# Antibody Fv changes against a BolA-like protein

An isoleucine on a loop of the target, a BolA-like protein from Saccharomycetaceae, was contacted by all three heavy CDRs and CDR-L3 of the starting Fv.

Target: MILPLRWPVQRAATRFVRAGLRLYSVTAEESMIHEKLSKALQPKRLQVVDISGGCGSMFAIEVSSEKFKGLSIVKQHKLVNEILKDDIPRWHGLQLRTKAE

Starting Fv: VH: EVQLVESGGGLVQPGGSLRLSCAASGFTFRDFIMHWVRQAPGKGLEWVAVIIIKVDIPAYADSVKGRFTISADTSKNTAYLQMNSLRAEDTAVYYCARGRGRNSTIIGYWGQGTLVTVSS VL: DIQMTQSPSSLSASVGDRVTITCRASQDISNKLAWYQQKPGKAPKLLIYSASSLQSGVPSRFSGSGSGTDFTLTISSLQPEDFATYYCQQHYGFPFTFGQGTKVEIK

Predicted complex (target, then binder):
């Protein structure tokens, strides 16, 4: 199943662009960034999206955390940038939405 | 079948406002990235704005920052372009466009466009 | 902003001709370039993405090449339906700028 493998279990690899039917999956980098931010910020909401079509070069991230309380938007963004300081140099775009919750 | 239908174009005076709509069907709207691209009469294409719907994050061309707002309503499968403080140079056919695949900024599908004319 | 410059602005060609259109970026954009075709009164149509990847349903006479700053769209044997205006667009980073267009006309 899923693992939610939970669909009526087909055996094609889910990452094949050609396969079409199950074209999308969370990329390894999306998962790694999600895990890193989860650990650092204990977010109430977190979404990490590779918007370069899976190339790992542009990301959009929504994150809300109580750790942002009392911080300006600029400082909230700086905190995320510090957490991702070893990752961001590989990217040529990051669109970021932060919220204190 | 992917369909994108723009509406809301028309004649407006300089300094006025107009809201364009892009009704989308044939795909899971939330999972895609929507763009607005414009083309002045007899001129080339100019990228205007994008919305990453899943996370509700927009981005804009410098020529429209502060005046235009892109948004999306997932309950209506519709993207919007709110245009304020319109100028003569905003006169164009406005296309909505969708990413070629899930979470992709590469434009793959286009609507047929709606004309906005900004004139006294 | 990344400026995209197309060359030539227009060209005249006959059916069967090999046509080459170039696009130059003001900075390195890797392979993040798309090509679009637009016929009068119609919306643009995606031909090529990621410099050389052919969009589904696009005839194989269309091909793209290049990386970094210099890119080429080639039509190996021009057909009557290929008379149109062609645009490049970088999808490397915001804002996603277009070239000014190349009009391909019948000789």
């Amino acid at each position: 199943m899923i693992l939610p493998l939970r669909w009526p279990v087909q055996r094609a690899a889910t990452r094949f662009v050609r396969a079409g039917l199950r074209l999308y999956s969370v990329t390894a980098e999306e998962s790694m960034i999600h895990e890193k931010l989860s650990k650092a910020l204990q977010p109430k909401r977190l979404q990490v999206v590779d918007i370069s079509g899976g190339c790992g070069s542009m990301f959009a991230i929504e994150v809300s955390s109580e750790k942002f309380k009392g911080l300006s938007i600029v400082k909230q963004h700086k905190l995320v940038n510090e957490i991702l300081k070893d990752d961001i140099p590989r990217w040529h775009g990051l669109q970021l939405r932060t919220k204190a919750e | 079948e992917v369909q994108l239908v723009e509406s809301g174009g028309g004649l407006v005076q300089p300094g006025g406002s107009l809201r364009l709509s892009c009704a989308a069907s044939g795909f899971t709207f939330r999972d895609f990235i929507m763009h607005w691209v414009r083309q002045a009469p007899g001129k080339g294409l100019e990228w205007v704005a994008v919305i990453i719907i899943k996370v509700d994050i927009p981005a804009y061309a410098d020529s429209v920052k502060g005046r235009f707002t892109i948004s999306a309503d997932t309950s209506k499968n519709t993207a919007y372009l709110q245009m304020n403080s319109l100028r003569a140079e905003d006169t164009a056919v406005y296309y909505c466009a969708r990413g070629r695949g899930r979470n992709s900024t590469i434009i793959g599908y286009w609507g047929q466009g709606t004309l906005v004319t900004v004139s006294s | 902003d990344i400026q995209m410059t197309q060359s030539p602005s227009s060209l005249s060609a006959s059916v069967g001709d090999r046509v080459t259109i170039t696009c130059r970026a003001s900075q390195d954009i890797s392979n993040k370039l798309a090509w679009y075709q637009q016929k009068p009164g119609k919306a643009p149509k995606l031909l090529i993405y990621s410099a050389s990847s052919l969009q589904s349903g696009v005839p194989s006479r269309f091909s793209g090449s290049g990386s970094g700053t210099d890119f080429t769209l080639t039509i190996s044997s021009l057909q009557p339906e290929d008379f149109a205006t062609y645009y490049c667009q970088q999808h490397y980073g915001f804002p996603f700028t277009f070239g000014q267009g190349t009009k391909v006309e019948i000789k």

Structures and outcomes were computed rather than measured, with each shift in binding reflecting how a structure prediction model rated the interface. Each mutant was made from, and compared with, the best design so far, called the template. Numbering is sequential along each chain, and binder residues are marked heavy or light.

## Heavy A59F and light F94V

Binding-wise, this mutant was predicted to be severely impaired. In CDR-L3, light Phe94 had rested against target Ile51 and Gln95, while heavy Ala59 in CDR-H2 had only grazed that glutamine. The mutant could not be placed reliably, so lost packing and added bulk both remained possible causes.

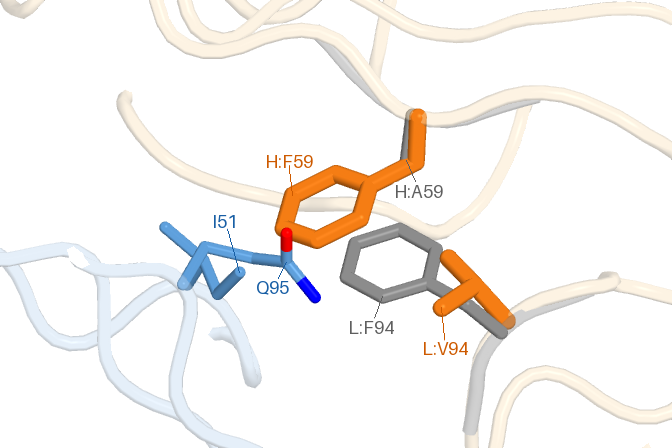
Light F94V and heavy A59F on the template's pose, with old side chains gray, new ones orange, and target Ile51 and Gln95 blue. Here and below, any dashes link polar atoms that lie close in one sampled model; the description keeps to bonds found in a majority of the models.

## Heavy D56E with light Y92K and F96H

The modelled interaction kept roughly the strength of the template, which was retained. Heavy Glu56 in CDR-H2 preserved the salt bridge to target Arg97 but not the backbone hydrogen bond, and light Lys92 still lay against target His92. Light His96 gave up the contact with target Met58, and heavy Thr105 lost a hydrogen bond to target Ile51, apparently at little net cost.

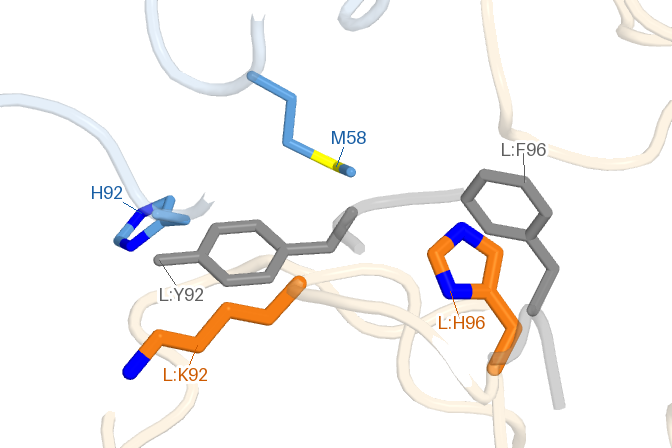
Light Y92K and F96H with target Met58 and His92.

## Heavy V55T and D56E

Compared with the template, this mutant showed a large loss of predicted affinity and had no dependable pose. Heavy Val55 had sat against target Gln47 and Glu62. Since D56E had been tolerated in other company, suspicion fell on threonine's hydroxyl replacing a packing methyl group, though that change was not isolated.

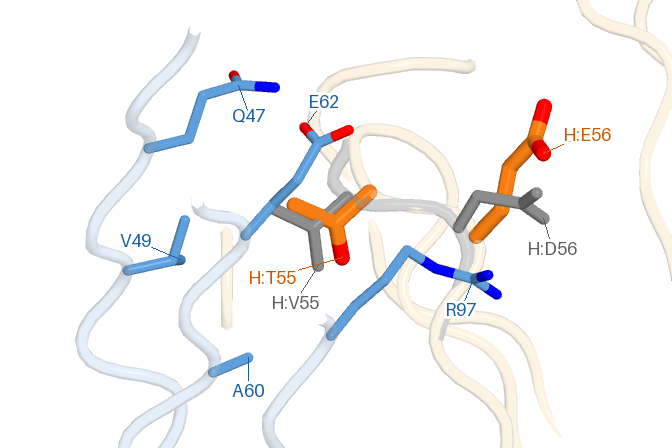
Heavy V55T and D56E on the template's pose, with target Gln47, Glu62 and Arg97.

## Heavy I52F and R102Y with light F94V

The complex was predicted to be far looser than the template's, and its geometry was uncertain. Heavy Ile52 had fitted against target Ile51 and Ala60, and heavy Arg102 against target Tyr24. A ring may have crowded the first site, but light F94V had also appeared in an earlier loss.

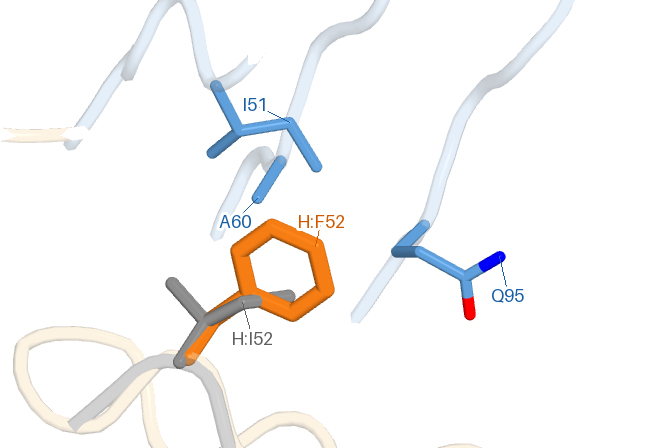
Heavy I52F on the template's pose, with target Ile51, Ala60 and Gln95.

## Heavy D56N and T105V

Introducing this pair gave tighter predicted binding, and the mutant became the template. Heavy Asn56 kept the backbone hydrogen bond to target Arg97 without the salt bridge. In CDR-H3, heavy Val105 lost threonine's side-chain hydrogen bond but kept the backbone pairing and packing with target Ile51, a nonpolar neighbour that plausibly suited valine. Heavy Ile57 also gained contact with target Ala60.

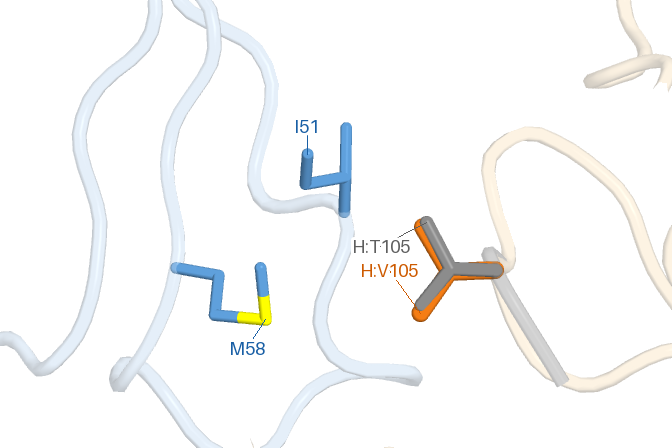
Heavy T105V with target Ile51 and Met58.

## Heavy N56V and N103S

These changes severely compromised the computed affinity, leaving no trustworthy pose. Heavy Asn56 had hydrogen-bonded to target Arg97, and heavy Asn103 in CDR-H3 had leaned on target Val49. Branched valine may have strained CDR-H2, or serine may have been too short to pack.

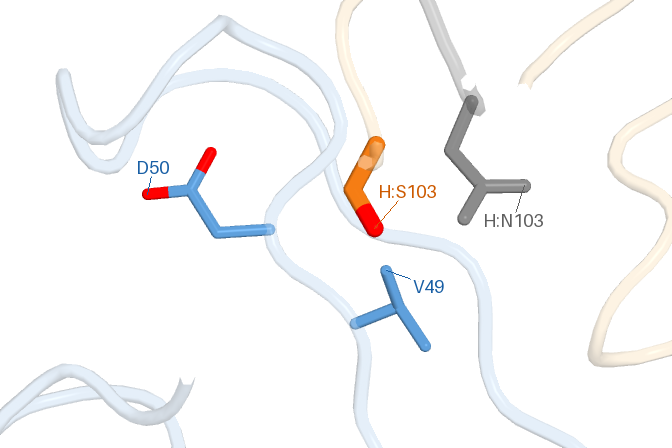
Heavy N103S with target Val49 and Asp50.

## Heavy I33L, I52Y and K54R

Predicted binding was greatly impaired. Both heavy isoleucines had pressed against target Ile51, while heavy Lys54 had engaged target Gln47 and Val49. Reshaping the nonpolar cluster may have spoiled its fit, but no reliable structure emerged to show this.

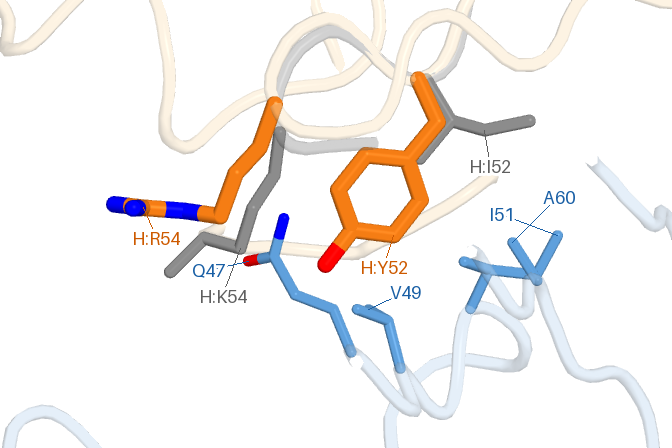
Heavy I52Y and K54R on the template's pose, with target Gln47, Val49, Ile51 and Ala60.

## Heavy K54Q and V105T with light G93S

The modelled interaction lost strength against the template, and the Fv sat differently. Heavy Gln54 only brushed target Lys36 and Asp86, while heavy Thr105 and light Ser93 skimmed the region around target Ala28. The former backbone bonds to target Gln47 and Ile51 were gone, though no single change could be blamed.

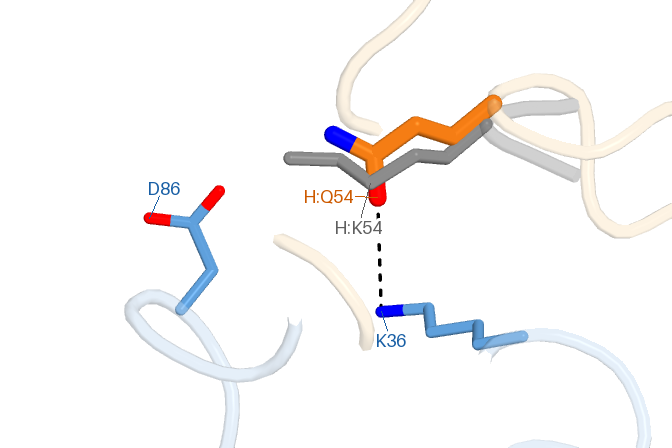
Heavy K54Q with target Lys36 and Asp86, the template laid onto the mutant's pose.

## Heavy D31Y and K54Q with light G93R

This mutant showed a gain in predicted affinity and became the template. Heavy Gln54 kept the backbone bond to target Gln47 and traded packing with target Val49 for a further hydrogen bond to that glutamine, as amides can both donate and accept. Heavy Tyr31 made no lasting contact, and light Arg93 only grazed target Met58 and His92, like their predecessors. The new bond may have helped, but the changes were not separated.

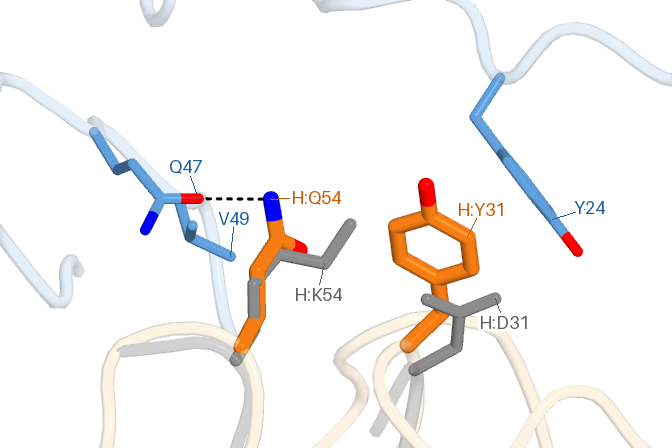
Heavy K54Q and D31Y with target Tyr24, Gln47 and Val49.

## Heavy P58F, N103Q and S104T

The complex was expected to be much looser than the template's and could not be modelled with confidence. Heavy Asn103 had rested on target Val49, while heavy Pro58 and Ser104 had hardly reached the target. Altered loop shape was one possibility, but the contacts did not explain so large a drop.

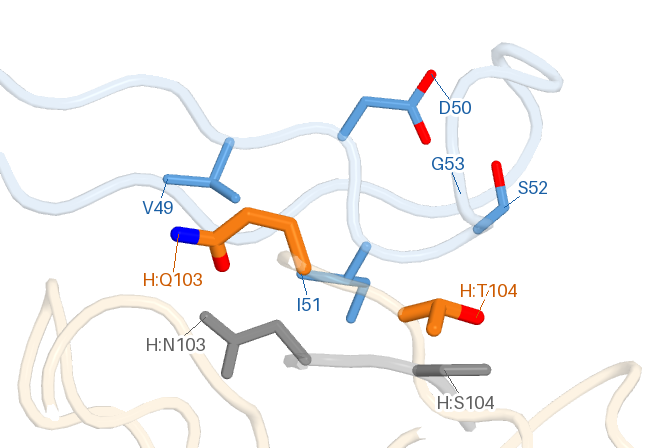
Heavy N103Q and S104T with target Val49, Ile51 and Gly53.

## Heavy R30L and Y31V with light F94L

Introducing these changes tightened predicted binding, and all were carried forward. Two nearly idle CDR-H1 positions found nonpolar contacts: heavy Leu30 with target Ala19, and heavy Val31 with target Tyr24. Light Leu94 kept target Gln95 but released Ile51 and Met58, while light Arg93 gained a hydrogen bond to the backbone of target His92. The wider footprint may have outweighed the lost packing.

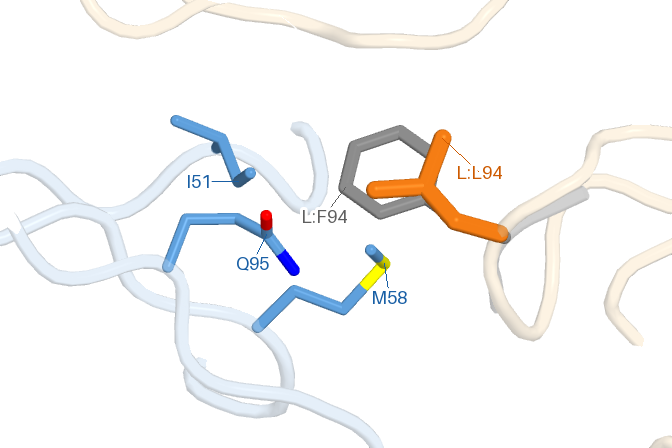
Light F94L with target Ile51, Met58 and Gln95.

## Heavy T28V and R102S with light Y92F

Together, these changes compromised the computed affinity. Heavy Val28 met target Ala19, abandoning threonine's hydrogen bond and packing with target Tyr24. Heavy Ser102 lost arginine's hold on target Tyr24 and Ser25, and heavy Asn56 lost its bond to target Arg97. Light Phe92 still lay against target His92, so the heavy changes seemed the likelier cause.

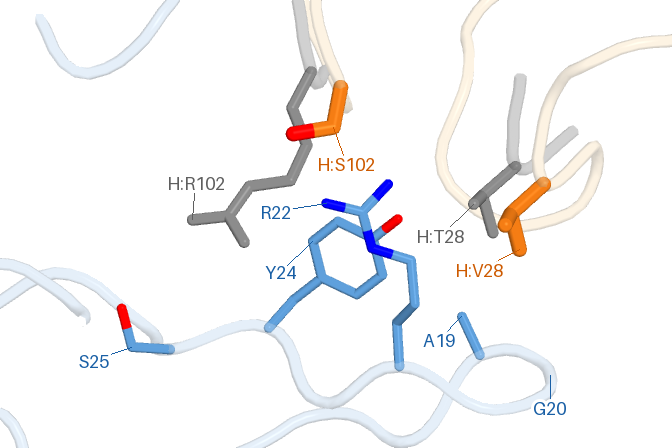
Heavy T28V and R102S with target Ala19, Tyr24 and Ser25.

## Heavy T28R, I52S and N56Y

Binding was predicted to be sharply impaired, with no credible pose. Heavy Thr28 had bonded to target Tyr24, heavy Asn56 had bonded to target Arg97, and heavy Ile52 had covered target Ile51, Ala60 and Gln95. Small, polar serine probably could not replace that packing, although either bulky newcomer could also have interfered.

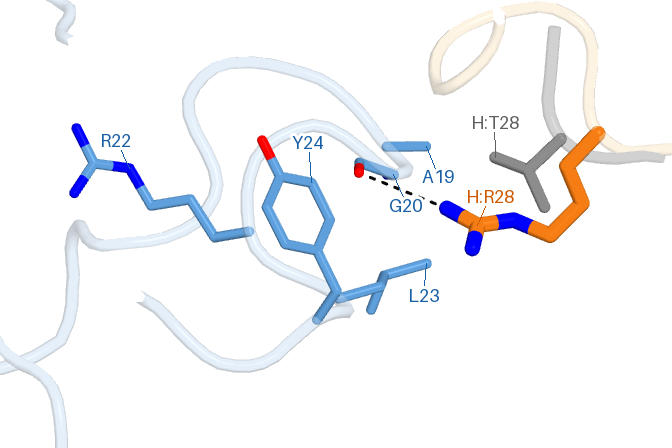
Heavy T28R with target Ala19, Arg22 and Tyr24.

## Heavy L30S and light L94M

The modelled interaction kept about the same strength, and the template stayed. Heavy Ser30 lost leucine's contact with target Ala19 and merely brushed target Arg22, while light Met94 met target Gln95 as leucine had. Both positions appeared to allow some latitude.

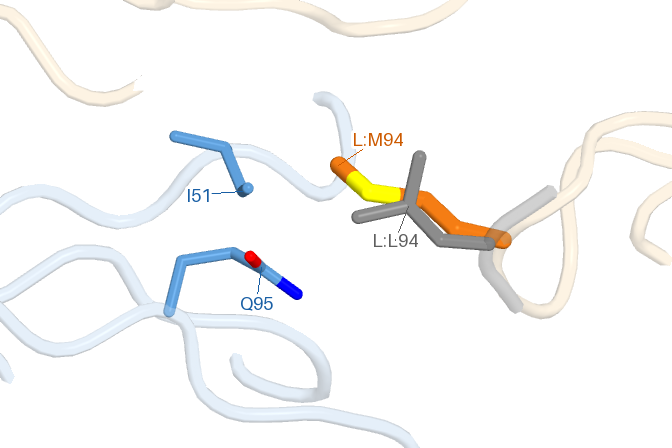
Light L94M with target Ile51 and Gln95.

## Heavy V55F and I57A

Against the template, this mutant showed a steep loss of predicted affinity and could not be positioned reliably. Heavy Val55 had contacted target Gln47, Glu62 and Arg97, and heavy Ile57 had lain along the target strand from Gln95 to Arg97. Phenylalanine may have been too large, or alanine too small.

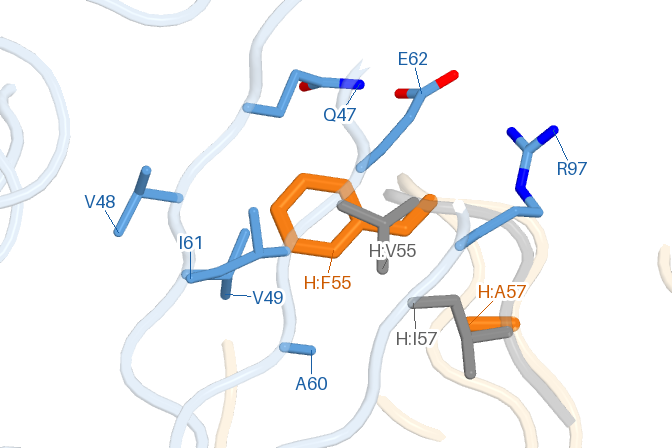
Heavy V55F and I57A on the template's pose, with target Gln47, Glu62 and Arg97.

## Heavy L30W and I57D

The complex was predicted to be far looser, with its arrangement unresolved. Aspartate put a charge where heavy Ile57 had covered target Gln95, Leu96 and Arg97, and burying it was probably costly despite the nearby arginine. Tryptophan may also have been too bulky where heavy Leu30 had met target Ala19.

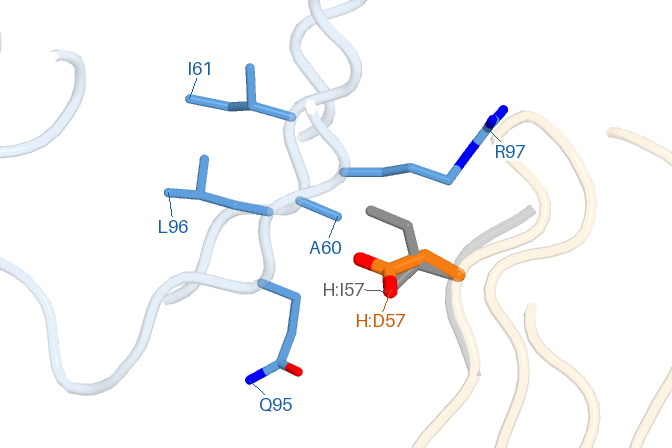
Heavy I57D on the template's pose, with target Gln95, Leu96 and Arg97.

## The resulting Fv

The best design came from the heavy R30L, heavy Y31V and light F94L mutant. Relative to the start, it carried heavy R30L, D31V, K54Q, D56N and T105V, plus light G93R and F94L. Its predicted binding was far better, and its interface was modelled with confidence.

Final Fv: VH: EVQLVESGGGLVQPGGSLRLSCAASGFTFLVFIMHWVRQAPGKGLEWVAVIIIQVNIPAYADSVKGRFTISADTSKNTAYLQMNSLRAEDTAVYYCARGRGRNSVIIGYWGQGTLVTVSS VL: DIQMTQSPSSLSASVGDRVTITCRASQDISNKLAWYQQKPGKAPKLLIYSASSLQSGVPSRFSGSGSGTDFTLTISSLQPEDFATYYCQQHYRLPFTFGQGTKVEIK

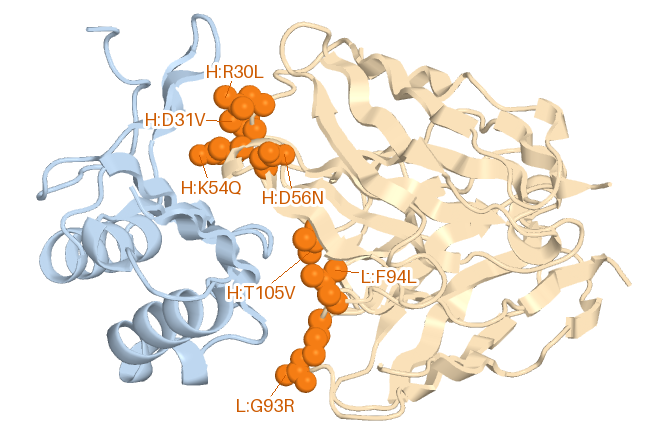
The final complex, with the target pale blue, the Fv pale orange and side chains differing from the start as orange spheres.

## What the predictions favored

The predictions favored aliphatic side chains around target Ile51: heavy Ile33, Ile52 and Val105, the last also pairing backbones with it. Along the target's strands, they favored branched nonpolar residues at heavy 55 and 57, glutamine at heavy 54 for target Gln47, and asparagine at heavy 103 for target Val49. Neutral heavy Asn56 sufficed at target Arg97, with no salt bridge needed.

Target Tyr24 was best served by hydrogen-bonding heavy Thr28, nonpolar heavy Val31 and long heavy Arg102. Light Tyr92 and Arg93 engaged target His92, and light 94 accepted leucine or methionine beside target Gln95.

Combinations to avoid included those with aromatics or serine at heavy 52, threonine or phenylalanine at heavy 55, alanine or aspartate at heavy 57, replacements of heavy Asn103, or valine at light 94. Every mutant combined changes, so these single-position preferences remained inferences.